# A nanobody interface on a DUF995 protein

A loop phenylalanine, followed directly by two aspartates, is the most distinctive residue of the site considered here. It lies beside a sheet bearing aromatic and aliphatic side chains in the target, a DUF995 domain-containing protein from Hyphomicrobiales, of which the sequence may represent one domain.

The target sequence is: MRRVALIFAAAIAAFTTASAAEKAMTGTQLTELLSGGITIKLGGPGMGYSGELVLTADGKGKGEAKTEDGKNTFVLEGMWEVKGDTFCRRWAAFDDGKEVCETWIIIEPNKVRVAVDGKDVGVNSWD

The starting nanobody sequence is: QVQLVESGGGLVQAGGSLRLSCAASGRTSSINIMGWFRQAPGKERESVAAIFLKNGGTHYADSVKGRFTISRDNSKNTVYLQMNSLKPEDTAVYYCAASHSYFSIKENQYAYWGQGTQVTVSS

The two are predicted to dock like this:
Amino acid sequence: MRRVALIFAAAIAAFTTASAAEKAMTGTQLTELLSGGITIKLGGPGMGYSGELVLTADGKGKGEAKTEDGKNTFVLEGMWEVKGDTFCRRWAAFDDGKEVCETWIIIEPNKVRVAVDGKDVGVNSWD
Amino acid sequence: QVQLVESGGGLVQAGGSLRLSCAASGRTSSINIMGWFRQAPGKERESVAAIFLKNGGTHYADSVKGRFTISRDNSKNTVYLQMNSLKPEDTAVYYCAASHSYFSIKENQYAYWGQGTQVTVSS
């Protein structure tokens, strides 16, 4: 008598839930947010740094950031402009004063992660 | 578009010293932070030291403060890790890393990584 063991392979259907993709702010959204002037919070708790950046409607920016350990302070000063779907700026103390364009990717209604050349460089938020 | 090459690793007795070098090449003008990380066998990679290239500010892990010094050359294309009073616990592969971030030394902000150099500290 041969006993045939029927092995029932239960097919577990793998349910993959697609996370909503984070979306970069458009130039229209950037202009609506920034063109009248705004104070931007830089970093924050758990980010390794914190600071503020004041953007004025005349295209100037001035700000300061500090590392969490309080040992390093950085001054931001220069010009900004929305170009296409990016925030572009020239800070005197960084990048030899050259223009850098950032993508602002929405992670909360008033909070973005910031990317340059596809690499995360920080977090910005506002009240 | 940035390449990092470490050198200076090797075998050293406990209490000894080593100096690691990291040469950056390619499009380095937008690199603002360079750092050293290490990974011992079976352990997670950890931060060791970082330098802010614009102002020379530094940061160190607590386990290396007072023993290790990060520095840079005048061109800012090369950074160094001077490791003094070495302990067997310092045995690891040491990685150089570079970041576009102005302010954050968090590991996930480093865009470019070297191949690593082995440091072995014998008792």

All structures and binding effects are computed, and none is measured. Residues are numbered sequentially along each chain, without an antibody numbering scheme. Each variant is made from the running best and compared with it.

## CDR3 and the neighbouring loops

The first variant changes the binder's Ser104 to Ile. This CDR3 serine hydrogen-bonds to the backbone of target Met47 and rests against Tyr49. With the edit, predicted affinity falls. No reliable pose emerges, so it is only a conjecture that the branched side chain is too bulky here.

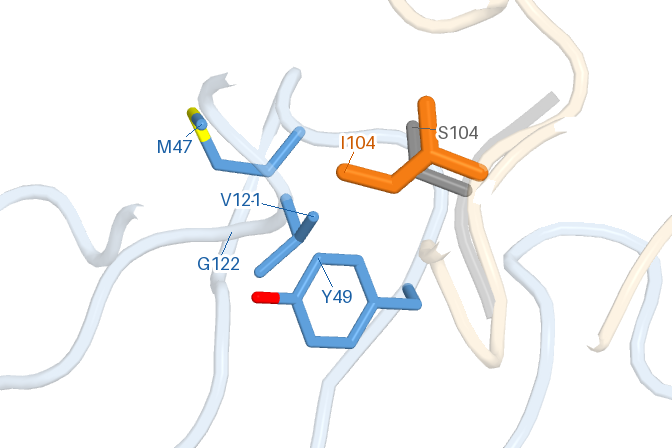
Ser104 to Ile near target Met47 and Tyr49, with the old side chain gray, the new one orange and the target's residues blue. Here and below, any dashes link polar atoms that lie close in one sampled model; the description keeps to bonds found in a majority of the models.

The next variant combines Asn32 to Asp in CDR1 with Gly57 to Asp in CDR2. The asparagine grazes target Phe94 and Asp95, and the glycine grazes Asn72. If both edits go ahead, the running best is expected to remain the better binder. The pose is uncertain. Added negative charge near Asp95 may be unwelcome, but the edits cannot be separated.

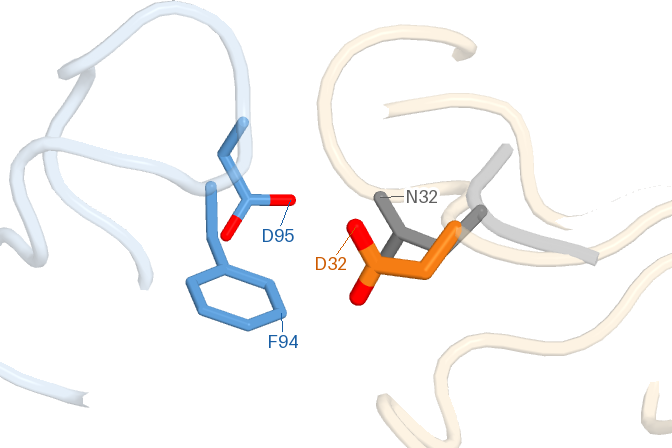
Asn32 to Asp beside target Phe94 and Asp95.

Lys106 to Gly removes a CDR3 side chain that lies against target Met47. Under this variant, interaction with the target is predicted to be disfavoured. The complex cannot be modelled with confidence, though glycine plausibly gives up nonpolar contact and loosens the loop.

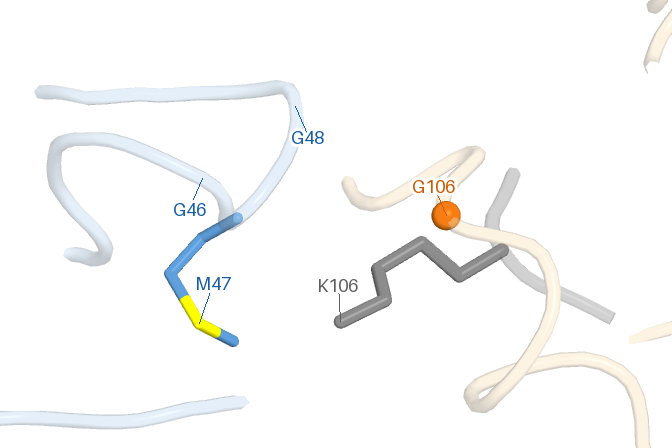
Lys106 to Gly beside target Gly46, Met47 and Gly48.

Tyr102 to Ala is paired with Ala111 to Pro, both in CDR3. The tyrosine contacts target Arg89 and Phe94 and hydrogen-bonds to Arg89 and Asp95, while the alanine touches Lys119. Modelled with the target, this variant seems a weaker binder. Without a dependable pose, lost side-chain bulk and a constrained backbone are both possible causes.

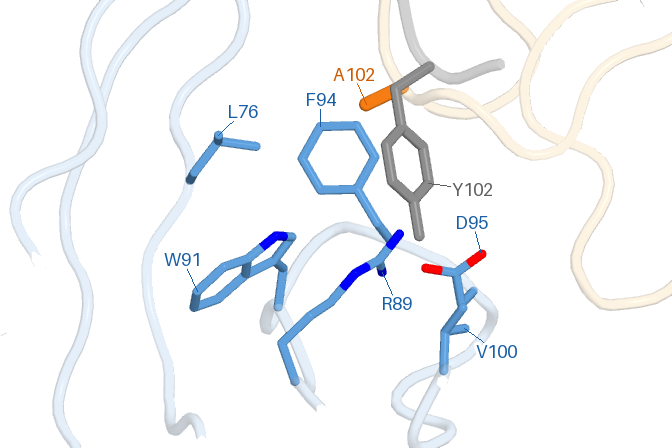
Tyr102 to Ala near target Arg89, Trp91, Phe94 and Asp95.

Another variant takes the same Tyr102 to Phe, together with Phe52 to Leu in CDR2, where the original ring covers target Thr67, Asn72 and Phe74. With these edits in place, the binder is predicted to underperform the running best. Its placement is again uncertain, and neither the missing hydroxyl nor the smaller CDR2 residue can be singled out. The starting design still stands.

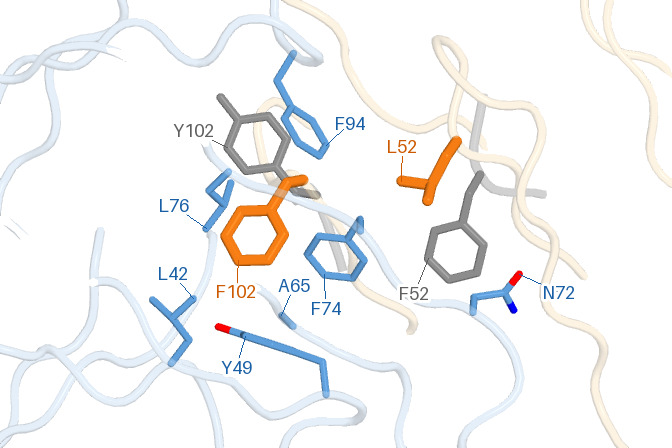
Tyr102 to Phe and Phe52 to Leu, with target Asn72, Phe74, Leu76 and Phe94.

## The acidic loop and the adjoining sheet

Ser29 to Phe enlarges a CDR1 residue that only brushes target Asp95. Predicted binding is likely far better than that of the running best, and the edit is carried forward. The ring lies along target Asp95, Asp96 and Lys98. The binder's Asn32 now meets Phe94 and hydrogen-bonds to both the backbone and side chain of Asp95, although Ser104 loses its bond to Met47. A broad ring can cover the carbon-rich portions of charged residues, and here it probably seats CDR1 against the loop.

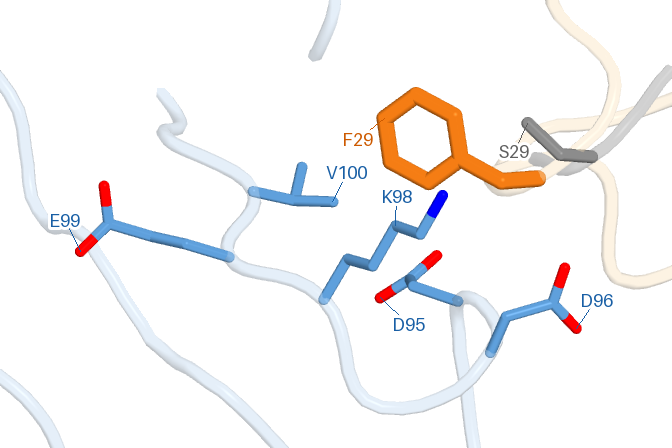
Ser29 to Phe along target Asp95, Asp96 and Lys98.

Phe103 to Val alters the CDR3 residue that sits among target Tyr49, Ala65, Phe74, Leu76 and Phe94. With valine, computed affinity falls sharply. The shorter side chain no longer reaches Leu76 or Phe94, and the binder's Tyr102 loses Asp95 while gaining a hydrogen bond to Trp91. Valine appears too small to fill this hydrophobic pocket.

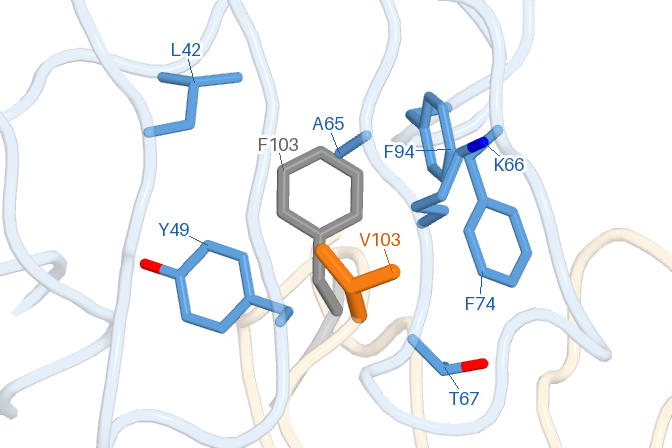
Phe103 to Val among target Tyr49, Ala65, Phe74 and Phe94.

His100 to Asn replaces a CDR3 ring that, in the running best, leans on target Val116. If this edit goes ahead, the running best is expected to be much the better binder. The asparagine merely skims Lys119 and Val121, and the binder's Asn32 loses its hold on Phe94 and Asp95. The histidine may therefore help to position CDR1 as well as making its own contact.

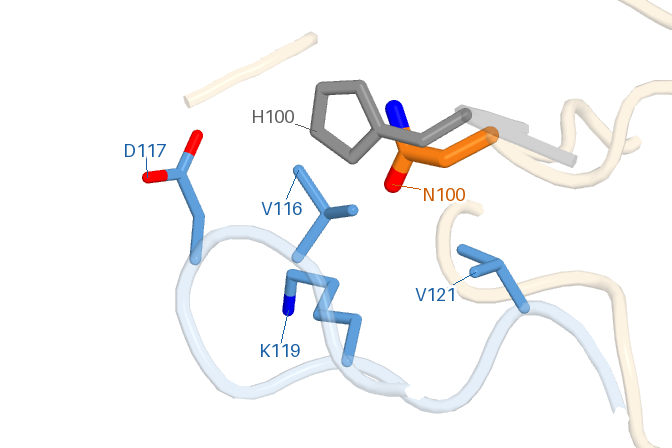
His100 to Asn near target Val116, Lys119 and Val121.

Asn32 to His changes the CDR1 amide that touches target Phe94 and bonds to the backbone and side chain of Asp95. Under this variant, interaction is predicted to be strongly disfavoured. Histidine keeps the side-chain bond but not the backbone one, and the binder's Phe103 parts from Phe94. The compact, neutral amide seems better shaped for this loop.

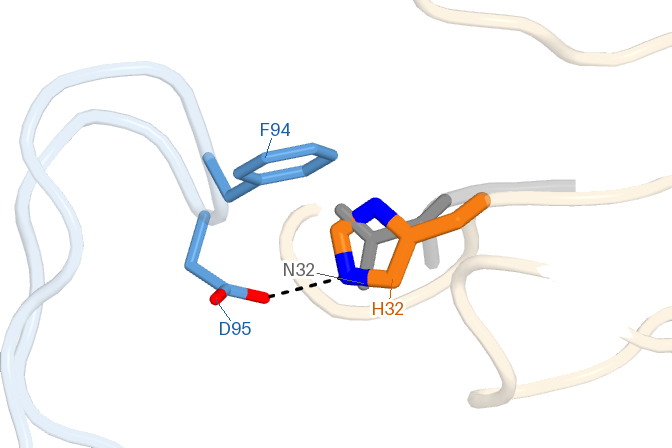
Asn32 to His beside target Phe94 and Asp95.

Ser30 to Glu lengthens a CDR1 residue in marginal contact with target Asp95 and Val100. Modelled in the complex, the variant seems a far weaker binder. Glutamate makes only glancing contact with Asp95, while the binder's Asn32 loses its backbone bond there and Phe103 loses Phe94. Both size and charge repulsion could contribute.

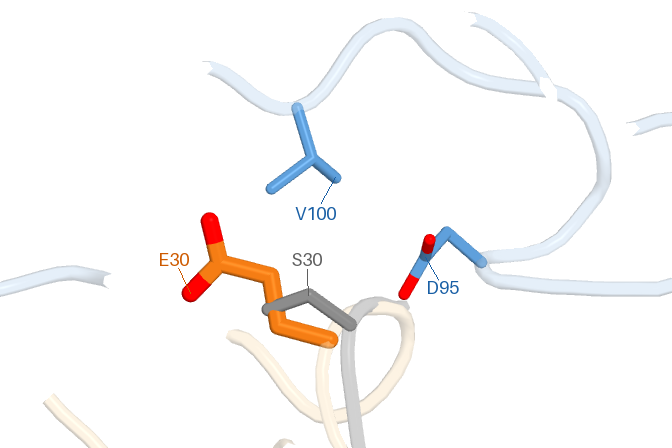
Ser30 to Glu near target Asp95 and Val100.

Ser30 to Thr adds just a methyl group at the same position. With threonine in place, the binder is predicted to underperform the running best, though less severely. It grazes target Asp95 and Asp117, and the binder's Phe103 again leaves Phe94, despite new polar contacts elsewhere. Since threonine is neutral, limited room is a likelier common explanation than charge.

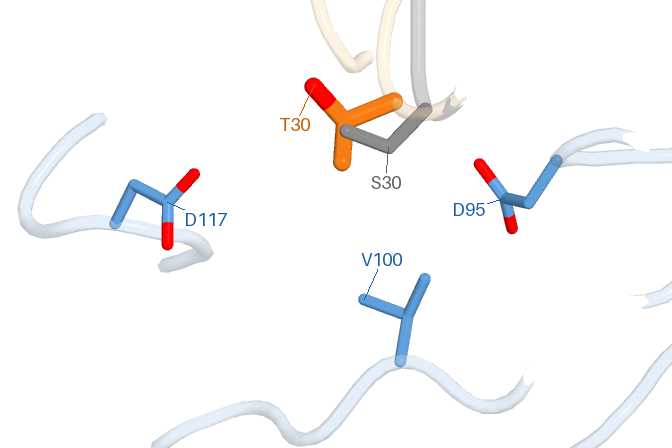
Ser30 to Thr near target Asp95, Val100 and Asp117.

## CDR3 between Val121 and Arg89 of the target

Ser101 to Ala removes a CDR3 hydroxyl from a residue that touches target Val121 and hydrogen-bonds to its backbone. Predicted binding is likely better than that of the running best, and this edit is also kept. Alanine retains the contact with Val121 without the bond. A methyl group may suit the nonpolar neighbour, although the contacts alone do not explain the gain.

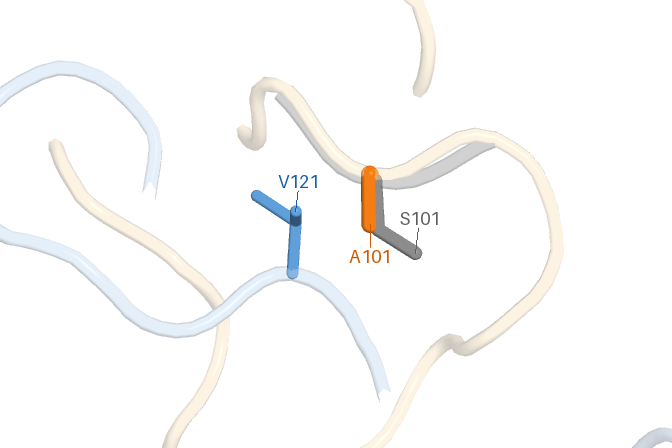
Ser101 to Ala against target Val121.

Tyr102 to Asp is combined with Ser104 to Gly. The tyrosine now contacts target Leu76, Arg89, Trp91, Phe94 and Asp95, bonding to Arg89 and Asp95, and the serine touches Tyr49. With both edits, computed affinity drops steeply. The pose shifts, leaving the aspartate against Val121 and near the target's like-charged Glu102, and pulling the binder's Phe29 off the acidic loop. A short, charged residue probably fits these largely nonpolar surroundings poorly, but the glycine may share responsibility.

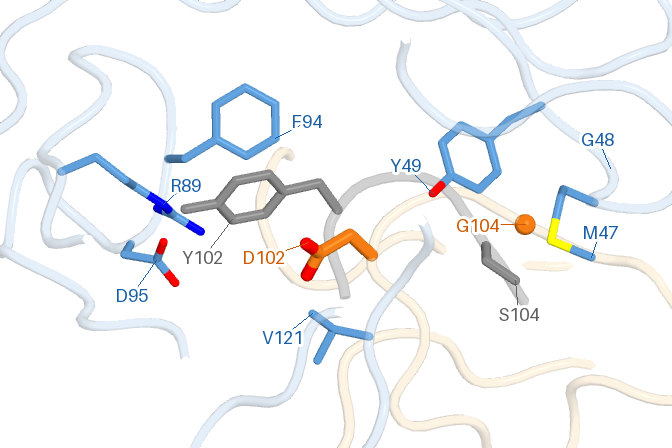
Tyr102 to Asp and Ser104 to Gly, with target Tyr49, Arg89, Phe94 and Val121.

## CDR1 near the target's Lys98

Phe29 to Asp replaces the binder ring lying along target Asp95, Asp96 and Lys98. If the edit goes ahead, the running best is expected to bind far better than the variant. Aspartate forms a salt bridge with Lys98 but loses both target aspartates, and the binder's Phe103 loses Phe94. An ion pair apparently cannot replace the ring's coverage.

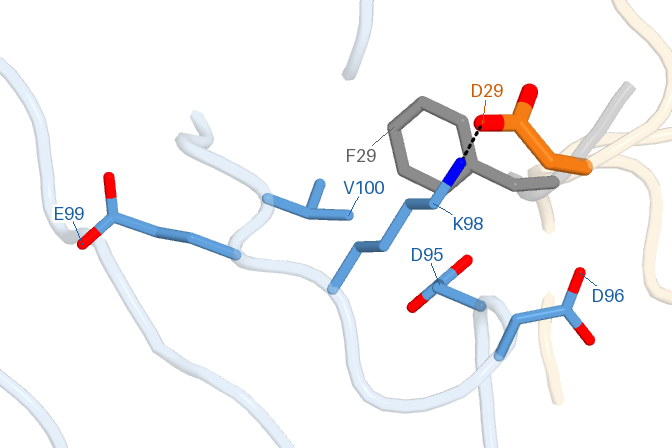
Phe29 to Asp near target Asp95, Asp96 and Lys98.

Phe29 to Ile puts a branched aliphatic group at the same spot. Under this variant, interaction is predicted to be heavily disfavoured. Isoleucine reaches target Asp96 and Lys98 but not Asp95, and the binder's Asn32 slips from Phe94. The results at this position suggest that a broad, flat surface matters more than hydrophobicity alone.

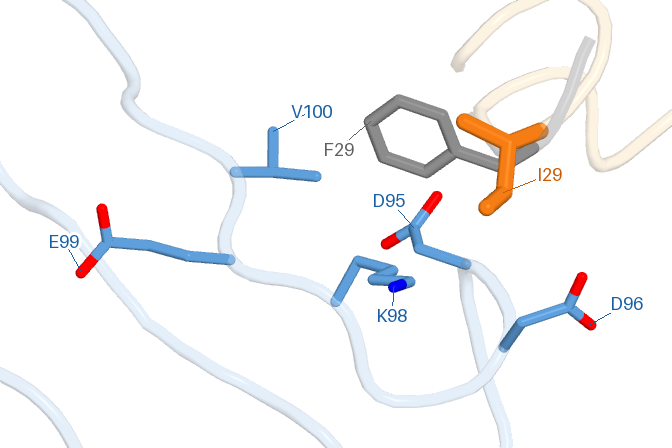
Phe29 to Ile near target Asp95, Asp96 and Lys98.

## CDR2 and CDR3 around Phe94 and at the periphery

Lys54 to Asn in CDR2 accompanies Tyr102 to Met in CDR3. The lysine touches target Ala93 and Phe94 and forms a salt bridge with Asp96, while the tyrosine retains its bonds to Arg89 and Asp95. Modelled with the target, the variant seems a stronger binder, and both edits are carried forward. The asparagine stays against Phe94, and the methionine lies on Arg89, Trp91 and Phe94. The binder's Phe103 now reaches Leu42, and its Asn55 and Thr58 gain hydrogen bonds to Thr73 and Asn72. Flexible methionine may let the loops settle more closely, but neither edit can be credited alone.

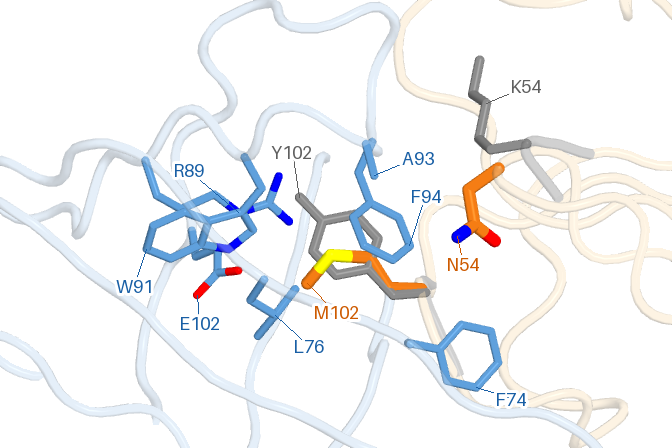
Tyr102 to Met and Lys54 to Asn, with target Arg89, Trp91, Ala93 and Phe94.

Thr58 to Arg in CDR2 is paired with Asn108 to Asp in CDR3. These residues hydrogen-bond through their backbones to target Asn72 and Lys119, respectively. With both edits in place, the binder is predicted roughly to match the running best, which is retained. Both bonds persist, probably because they depend little on the side chains.

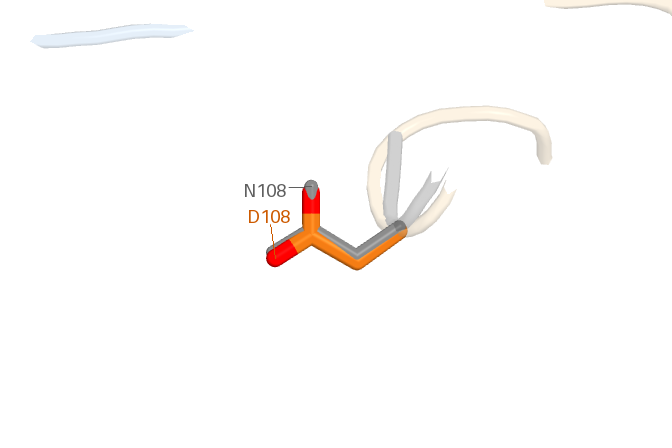
Asn108 to Asp, with no target residue close enough to be drawn.

## What the predictions favour

The best design overall carries Ser29 to Phe, Lys54 to Asn, Ser101 to Ala and Tyr102 to Met. Its interface is modelled with confidence, and it is predicted to bind far better than the starting nanobody.

Its sequence is: QVQLVESGGGLVQAGGSLRLSCAASGRTFSINIMGWFRQAPGKERESVAAIFLNNGGTHYADSVKGRFTISRDNSKNTVYLQMNSLKPEDTAVYYCAASHAMFSIKENQYAYWGQGTQVTVSS

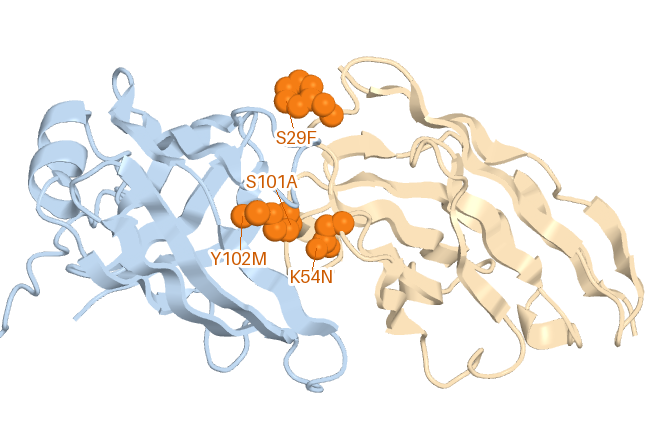
The whole final complex, with the target pale blue, the binder pale orange and the side chains that differ from the start as orange spheres.

The predictions favour a binder that surrounds the target's Phe94 and fills the adjacent pocket. Binder position 103 calls for a large hydrophobic ring among target Leu42, Tyr49, Ala65, Phe74 and Leu76. In CDR1, they favour phenylalanine at 29 against the acidic loop, a small serine at 30, and asparagine at 32 to bond with target Asp95. In CDR3, they favour histidine at 100 against target Val116, alanine at 101 against Val121, and, less securely, serine at 104 and lysine at 106. Methionine at 102 is supported only together with asparagine at 54, while positions 58 and 108 appear tolerant.

The changes to avoid are shrinking the rings at 29, 100 and 103, enlarging 30 or 32, and placing acidic side chains in CDR1 near the target's aspartates. Several variants gain a hydrogen bond or salt bridge yet are predicted to bind worse, so close packing appears the better guide on this surface.